The site on this OCEL domain-containing protein from the grass family (Poaceae) poses a problem of mixed chemistry. Its helices present aromatic and aliphatic side chains among lysines, arginines and acids, so a binder must cover greasy surface without stranding charges or hydrogen-bonding groups.

Target sequence: RYEDYLQEYNEKYKVYSYLNSQIEKTQSEFLKVQEDFNVAKERDKDKYYYIVDRLRDMYHESGTRHKLMKKVFVLLHEELQSIKQRMKDFAKDYSKE

Starting nanobody: QVQLVESGGGLVQAGDSLTLSCAASGRTDNIIFMGWFRQHPGKEREFVASIDWYRGITYYADSVKGRFTISRDDVKNMVYLQMNSLKPEDTAVYYCAAEVLRITLGFFDFDDYWGQGTQVTVSS

Predicted structure:
Amino acid sequence: RYEDYLQEYNEKYKVYSYLNSQIEKTQSEFLKVQEDFNVAKERDKDKYYYIVDRLRDMYHESGTRHKLMKKVFVLLHEELQSIKQRMKDFAKDYSKE
Amino acid sequence: QVQLVESGGGLVQAGDSLTLSCAASGRTDNIIFMGWFRQHPGKEREFVASIDWYRGITYYADSVKGRFTISRDDVKNMVYLQMNSLKPEDTAVYYCAAEVLRITLGFFDFDDYWGQGTQVTVSS
């Protein structure tokens, strides 16, 4: 059972790492403006909508493949966290024996 | 998820007024704009009016400017369309719409939500 979890984790992690390499530039570009975006929402609504317009243009310029890669990346992130937790729980129970 | 529910449609006579309402519920914390579109029989949906959620700035199609007024209640998460001096050519199904910005794991997406529509019929 633990070996099955480890195999599943490793296989999904390869796909996750590949997807990350394909999308990390876009994620990095958004992270650079995210603080300004959050501050503008509260203090400068005109700047907030300016940033929103830029994000909307970026979103619509991205292709369908890129959007799908992001969705799969997010799903794999959640699955890998879940598998990692199950492996931790199994190892804890085994060590009590 | 955001749910939009329209109300206030009906049958009226030319020259009458009518108020449409739209209630937004669910995850409404990043609504960018809300607005109204309408669809005439056999035609595509057309823009009627919108309001920027945080700024309150309004936009109108030329065909309704001066007759229709969009407004919002940010406490109740409601948007309203006051339609005055109604004409038979205003007959359509009116749809409430919202654009929502969703942020997950440093990514962003724009989701569009639509109500099921409310019929407005203006008889001559």

All verdicts on binding come from computed assessments of predicted structures, not from measurements. Residues are numbered sequentially along each chain, without an antibody numbering scheme. Each round mutates the incumbent, the best nanobody so far, and is compared with it.

## Round 1: trimming and reshaping CDR3

Binder Ile103 rests on target Phe30, while Phe108 contacts target Phe30, Leu55, Met58 and Tyr59. What does Ile103Leu/Phe108Val do?

The pair is predicted to diminish binding, so the starting design stays. Leu103 shifts to target Phe37, and Val108 no longer reaches target Met58 or Tyr59. Valine may be too small to fill this hydrophobic space.

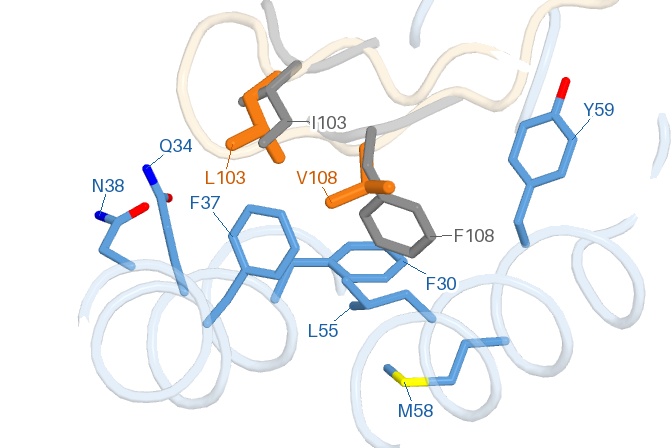
Phe108Val and Ile103Leu near target Phe30, Phe37 and Leu55, with old side chains gray, new ones orange and target residues blue. Each close-up shows one of several predicted models, with close polar atoms joined by dashes; some don't hold up in repeat predictions, and the text doesn't count them.

## Round 2: a shorter acid and a hydroxyl

Binder Glu99 forms a salt bridge with target Arg56, and Phe110 lies against target Val52, Leu55, Arg56 and Tyr59. How does Glu99Asp/Phe110Tyr fare?

It comes out far behind in the prediction and is dropped. No reliable complex emerges. Aspartate might fall short of the arginine, or the hydroxyl might crowd a snug site.

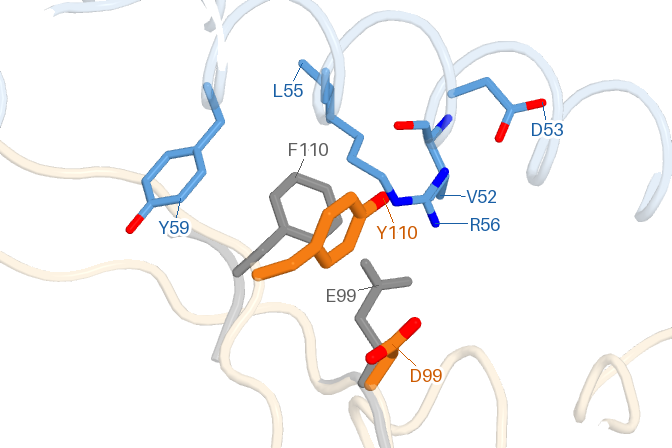
Phe110Tyr and Glu99Asp, overlaid on the incumbent's pose, beside target Leu55, Arg56 and Tyr59.

## Round 3: moving an aromatic ring

Binder Tyr54 hydrogen-bonds to target Lys41 and lies among Lys45, Tyr48 and Tyr49. Binder Leu105 covers target Val74 and His77, its backbone bonding to Gln27. What follows from Tyr54Arg/Leu105Tyr?

The change is predicted to be deleterious and is not kept. Arg54 bonds to the target's Lys41 backbone but stops packing against both lysines, perhaps repelled by them. Tyr105 reaches target Glu78 but loses the Gln27 bond.

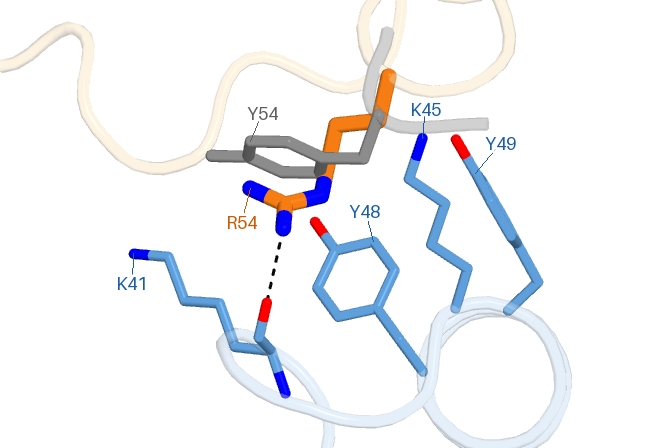
Tyr54Arg among target Lys41, Lys45, Tyr48 and Tyr49.

## Round 4: an amide and a methyl

Binder Asp52 touches target Tyr49, and Gly106 only grazes target Gln27, Phe30 and Leu31. What is the effect of Asp52Asn/Gly106Ala?

The variant falls behind in the prediction, leaving the incumbent in place. Asn52 gains a hydrogen bond to target Tyr49, but Ala106 adds little, and binder Ile103 leaves target Phe30. The loop may need glycine's flexibility.

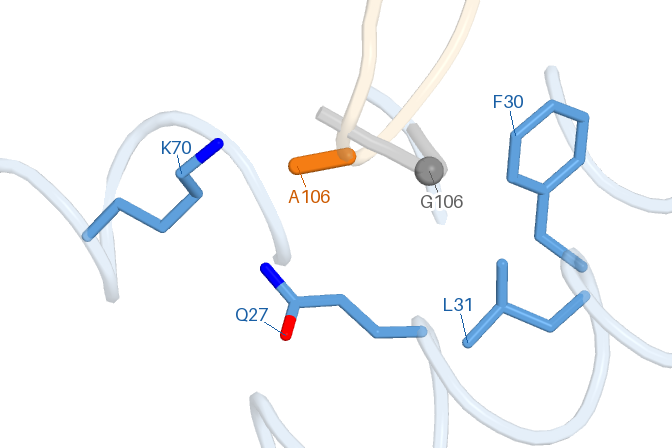
Gly106Ala near target Gln27, Phe30, Leu31 and Lys70.

## Round 5: serine and leucine

The backbone of binder Asp29 bonds to target Lys41, and Phe107 sits among target Ile23, Gln27, Lys70 and Phe73. Where does Asp29Ser/Phe107Leu land?

It is predicted to boost binding and becomes the incumbent. Both new residues keep their predecessors' partners, so the contacts do not explain the gain. Position 107 appears not to need a ring.

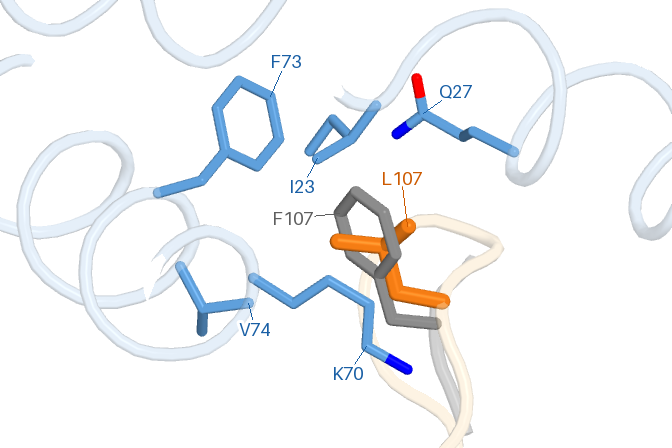
Phe107Leu among target Ile23, Gln27, Lys70 and Phe73.

## Round 6: histidine and asparagine

Binder Tyr54 still lies among target Lys41, Lys45, Tyr48 and Tyr49, and Leu107 contacts target Ile23, Gln27, Lys70 and Phe73. What does Tyr54His/Leu107Asn bring?

It is predicted to be strongly deleterious and is discarded. The model finds no dependable pose. More polar side chains may cover these patches poorly, particularly an amide beside target Ile23 and Phe73.

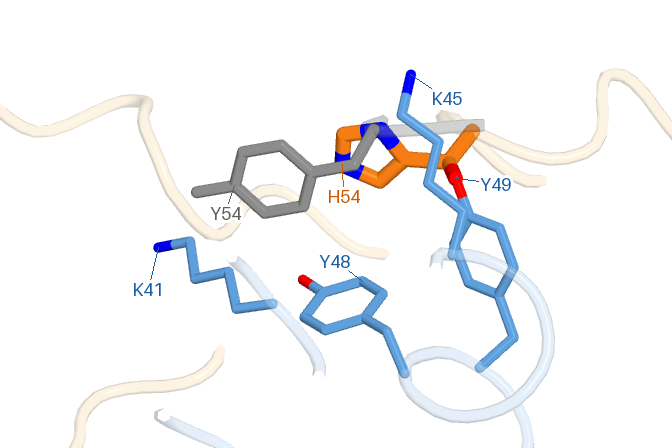
Tyr54His beside target Lys41, Tyr48 and Tyr49.

## Round 7: asparagine and methionine

With binder Asp52 on target Tyr49 and Thr104 on target Val74, how does Asp52Asn/Thr104Met compare?

The pair is predicted to be neutral, and the incumbent stands. Asn52 again bonds to target Tyr49 and Met104 extends to target Glu78, while binder Asp109 loses a salt bridge to target Lys70. This hints that Ala106 was the liability in round 4, unless Met104 compensates here.

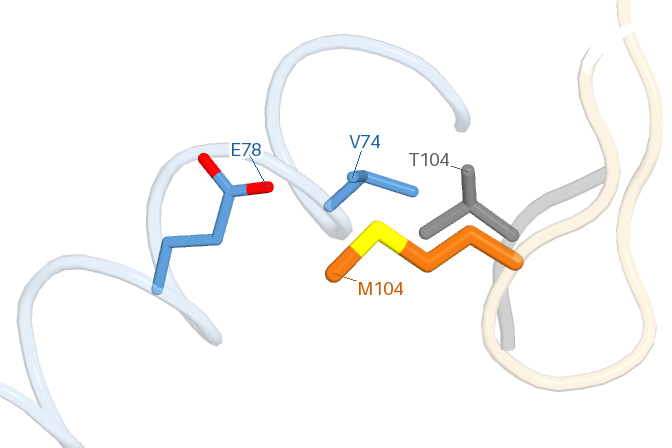
Thr104Met next to target Val74 and Glu78.

## Round 8: a branch and a charge

Binder Ser29 bonds through its backbone to target Lys41, and Gly106 skims target Gln27, Phe30 and Leu31. What comes of Ser29Ile/Gly106Asp?

Predicted binding diminishes sharply, so neither mutation stays. Asp106 pairs with target Lys70, but Ile29 loses the backbone bond, and binder residues 103 to 105 give up contacts with target Phe30, Val74 and Gln27. The new salt bridge may come at the price of a displaced loop.

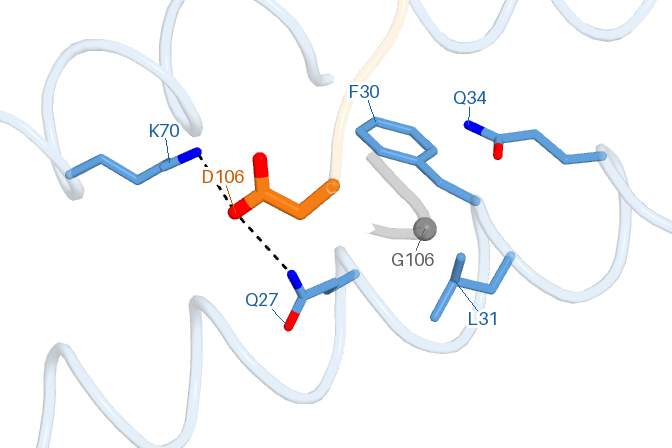
Gly106Asp near target Gln27, Phe30 and Lys70.

## Round 9: indole and phenol

Binder Glu99 pairs with target Arg56, beside Phe110 on target Val52, Leu55, Arg56 and Tyr59. What about Glu99Trp/Phe110Tyr?

This variant trails far behind in the prediction and is set aside, with no convincing pose. Tryptophan cannot form the salt bridge, but Tyr110 also appeared in round 2, so either position could be responsible.

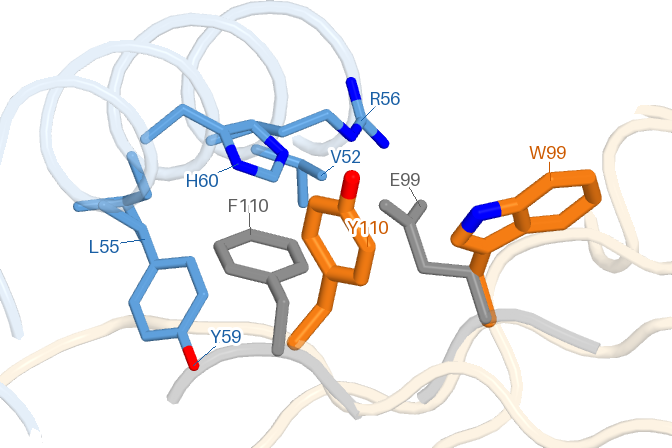
Phe110Tyr and Glu99Trp, superimposed on the incumbent's pose, near target Val52, Arg56 and Tyr59.

## Round 10: tyrosines in CDR2 and CDR3

Binder Arg55 forms a salt bridge with target Asp46 and touches Lys45 and Tyr49. Binder Phe108 contacts target Phe30, Leu55 and Met58. How does Arg55Tyr/Phe108Tyr perform?

It is predicted to be beneficial and takes over as incumbent. Tyr55 lies against target Lys41, Lys45, Tyr48 and Tyr49 and hydrogen-bonds to the backbone where a helix turns into a loop, from Ala40 to Lys45. Tyr108 keeps a ring on target Phe30 and bonds to the backbone of target Leu55. Each plausibly helps by combining packing with a satisfied hydroxyl, though their shares cannot be separated.

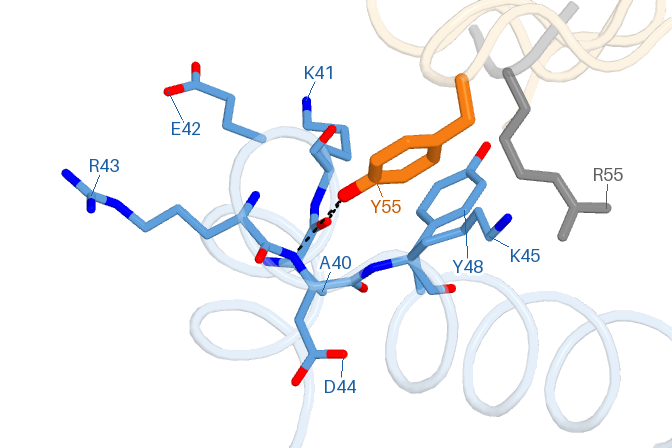
Arg55Tyr beside the target stretch from Ala40 to Lys45 and Tyr48.

## Round 11: the middle of CDR3

Binder Thr104 rests on target Val74, and Gly106 lightly brushes target Gln27, Phe30 and Leu31. What happens with Thr104Asn/Gly106Tyr?

The prediction puts it far behind, and it is abandoned. Tyr106 reaches target Ile23 and Gln27, but Asn104 leaves target Val74 and binder Leu105 loses Val74 and His77. Replacing glycine may again disturb its neighbours.

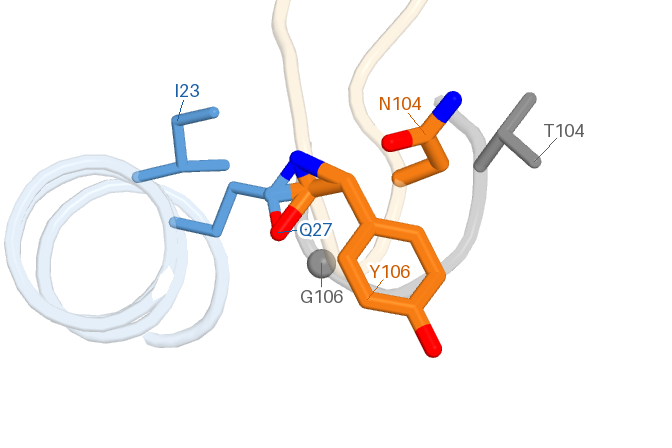
Gly106Tyr and Thr104Asn near target Ile23 and Gln27, with the old binder laid onto the new pose.

## Round 12: long, flexible side chains

Binder Tyr55 bonds to the target backbone around Lys41, and Leu101 touches target Phe37. How does Tyr55Lys/Leu101Met turn out?

It is predicted to diminish binding, and the incumbent remains. Met101 keeps target Phe37 and adds Val52. Lys55 trades all the tyrosine's contacts for a salt bridge to target Asp53, an acid that binder Asp52 now also approaches. Lost packing and like-charge repulsion probably outweigh the bridge.

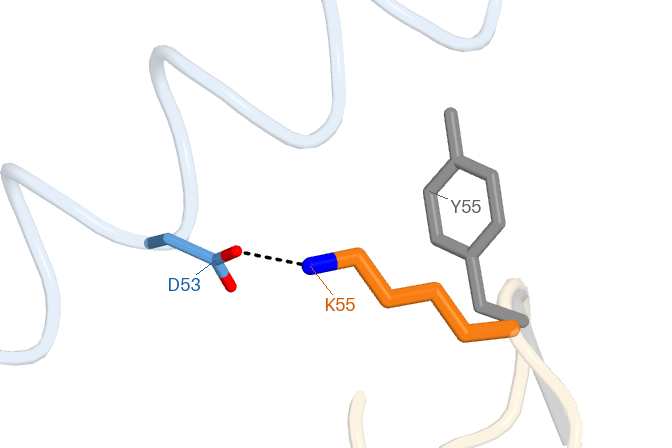
Tyr55Lys with target Asp53, with the old binder laid onto the new pose.

## Round 13: shifting polarity along CDR3

Binder Thr104 contacts target Val74, and Leu107 nestles among target Ile23, Gln27, Lys70 and Phe73. What does Thr104Ile/Leu107Asp do?

A large drop in predicted binding rules it out. Ile104 finds no stable partner, Asp107 makes only glancing contacts, and binder Leu105 comes away too. Like asparagine in round 6, aspartate seems unsuited to a site that accepts leucine and phenylalanine.

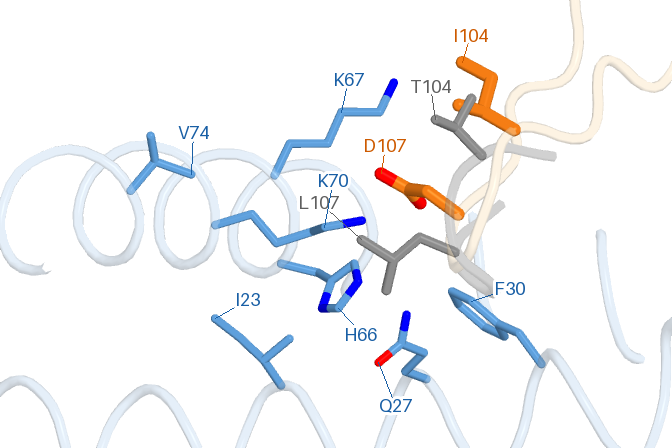
Leu107Asp and Thr104Ile near target Ile23, Gln27, Lys70 and Val74.

## Round 14: arginine and valine

Binder Tyr55 lies along target Lys41, Lys45, Tyr48 and Tyr49, with Leu101 on target Phe37. What is the result of Tyr55Arg/Leu101Val?

It comes out behind in the prediction and is not adopted. Arg55 recovers the salt bridge to target Asp46 but forfeits tyrosine's backbone bonds. Val101, apparently too short, loses target Phe37. Either loss could matter.

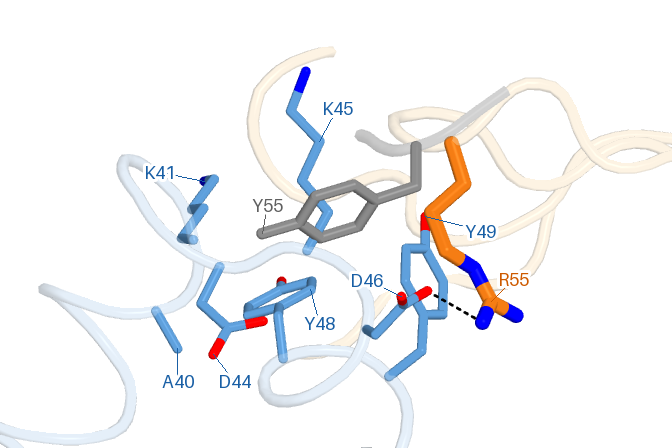
Tyr55Arg near target Lys41, Lys45, Asp46 and Tyr49.

## Round 15: rings for leucines

Binder Leu101 meets target Phe37, and Leu105 meets target Val74 and His77. How does Leu101Tyr/Leu105Phe compare?

The pair is predicted to be highly deleterious and goes no further. Without a trustworthy pose, crowding by the larger rings is only a guess.

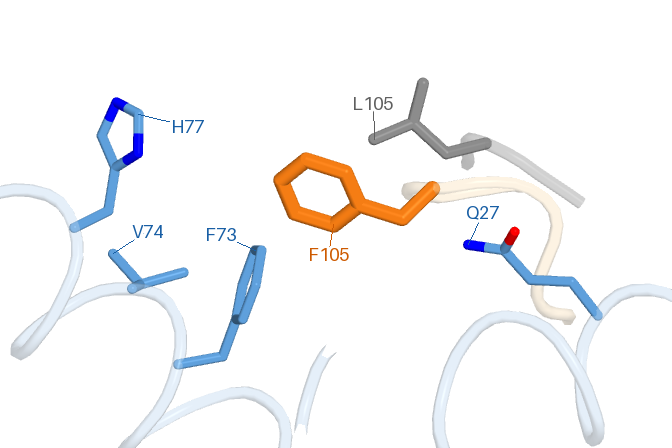
Leu105Phe near target Gln27, Val74 and His77.

## Round 16: charge reversal and proline

Binder Glu99 pairs with target Arg56, and the Leu105 backbone bonds to target Gln27. What follows from Glu99Lys/Leu105Pro?

It finishes far behind in the prediction, and the incumbent holds. No credible complex forms. Lysine would face a like charge, while proline restricts the loop and lacks a backbone NH.

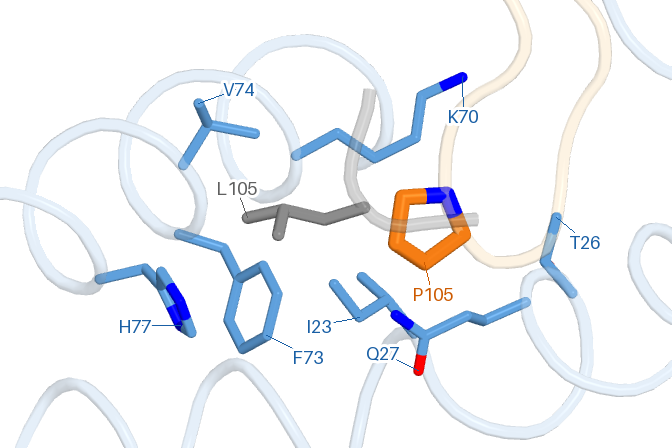
Leu105Pro, placed on the incumbent's pose, near target Gln27, Val74 and His77.

## Round 17: small polar side chains

Binder Tyr55 packs among the target's Lys41, Lys45, Tyr48 and Tyr49, and Leu105 covers target Val74 and His77. Where does Tyr55Asp/Leu105Asn land?

It is predicted to diminish binding greatly and is rejected. Its placement is too uncertain to read, but both mutations remove nonpolar surface that probably supports the interface.

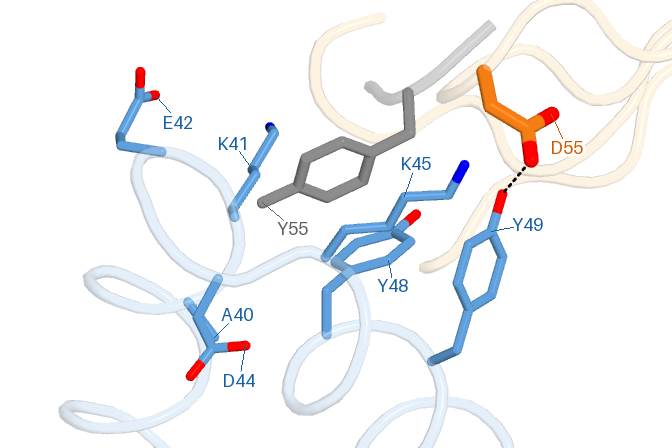
Tyr55Asp near target Lys41, Lys45, Tyr48 and Tyr49.

## What the predictions favor

The best design is the round 10 incumbent, carrying Asp29Ser/Arg55Tyr/Phe107Leu/Phe108Tyr. It comes out far ahead of the start in the prediction, with moderate confidence in its modelled interface.

Final nanobody: QVQLVESGGGLVQAGDSLTLSCAASGRTSNIIFMGWFRQHPGKEREFVASIDWYYGITYYADSVKGRFTISRDDVKNMVYLQMNSLKPEDTAVYYCAAEVLRITLGLYDFDDYWGQGTQVTVSS

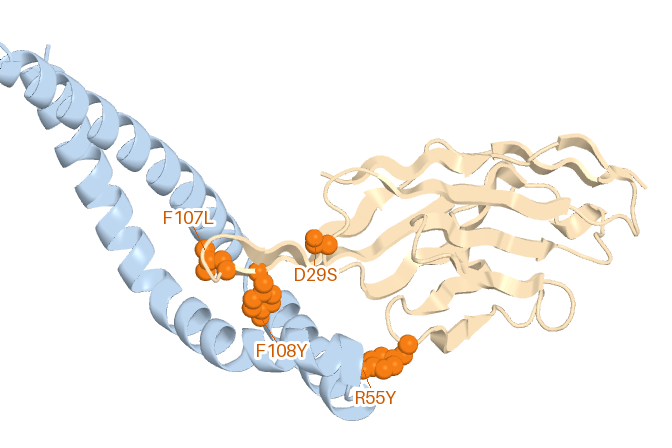
The final complex, with the target pale blue, the binder pale orange and side chains that differ from the start as orange spheres.

Because mutations came in pairs, preferences at single positions are inferences. In CDR2, the predictions favor tyrosines at 54 and 55, against target Lys41 and Tyr48, with Tyr55 also bonding to exposed backbone.

In CDR3, they favor leucines at 101, 105 and 107, facing target Phe37, Val74 and Phe73 respectively. Aromatic rings suit the surface around target Leu55 and Tyr59, with tyrosine at binder 108 and phenylalanine at 110. Binder Glu99 supplies the partner for target Arg56, and Gly106 seems to let the loop settle.

The predictions argue against charges at binder 54 and 55, polar groups at 107, shrinking 101 or 108, and replacing Glu99, Leu105 or Gly106. Above all, they disfavor gaining a salt bridge at the expense of existing packing and backbone hydrogen bonds.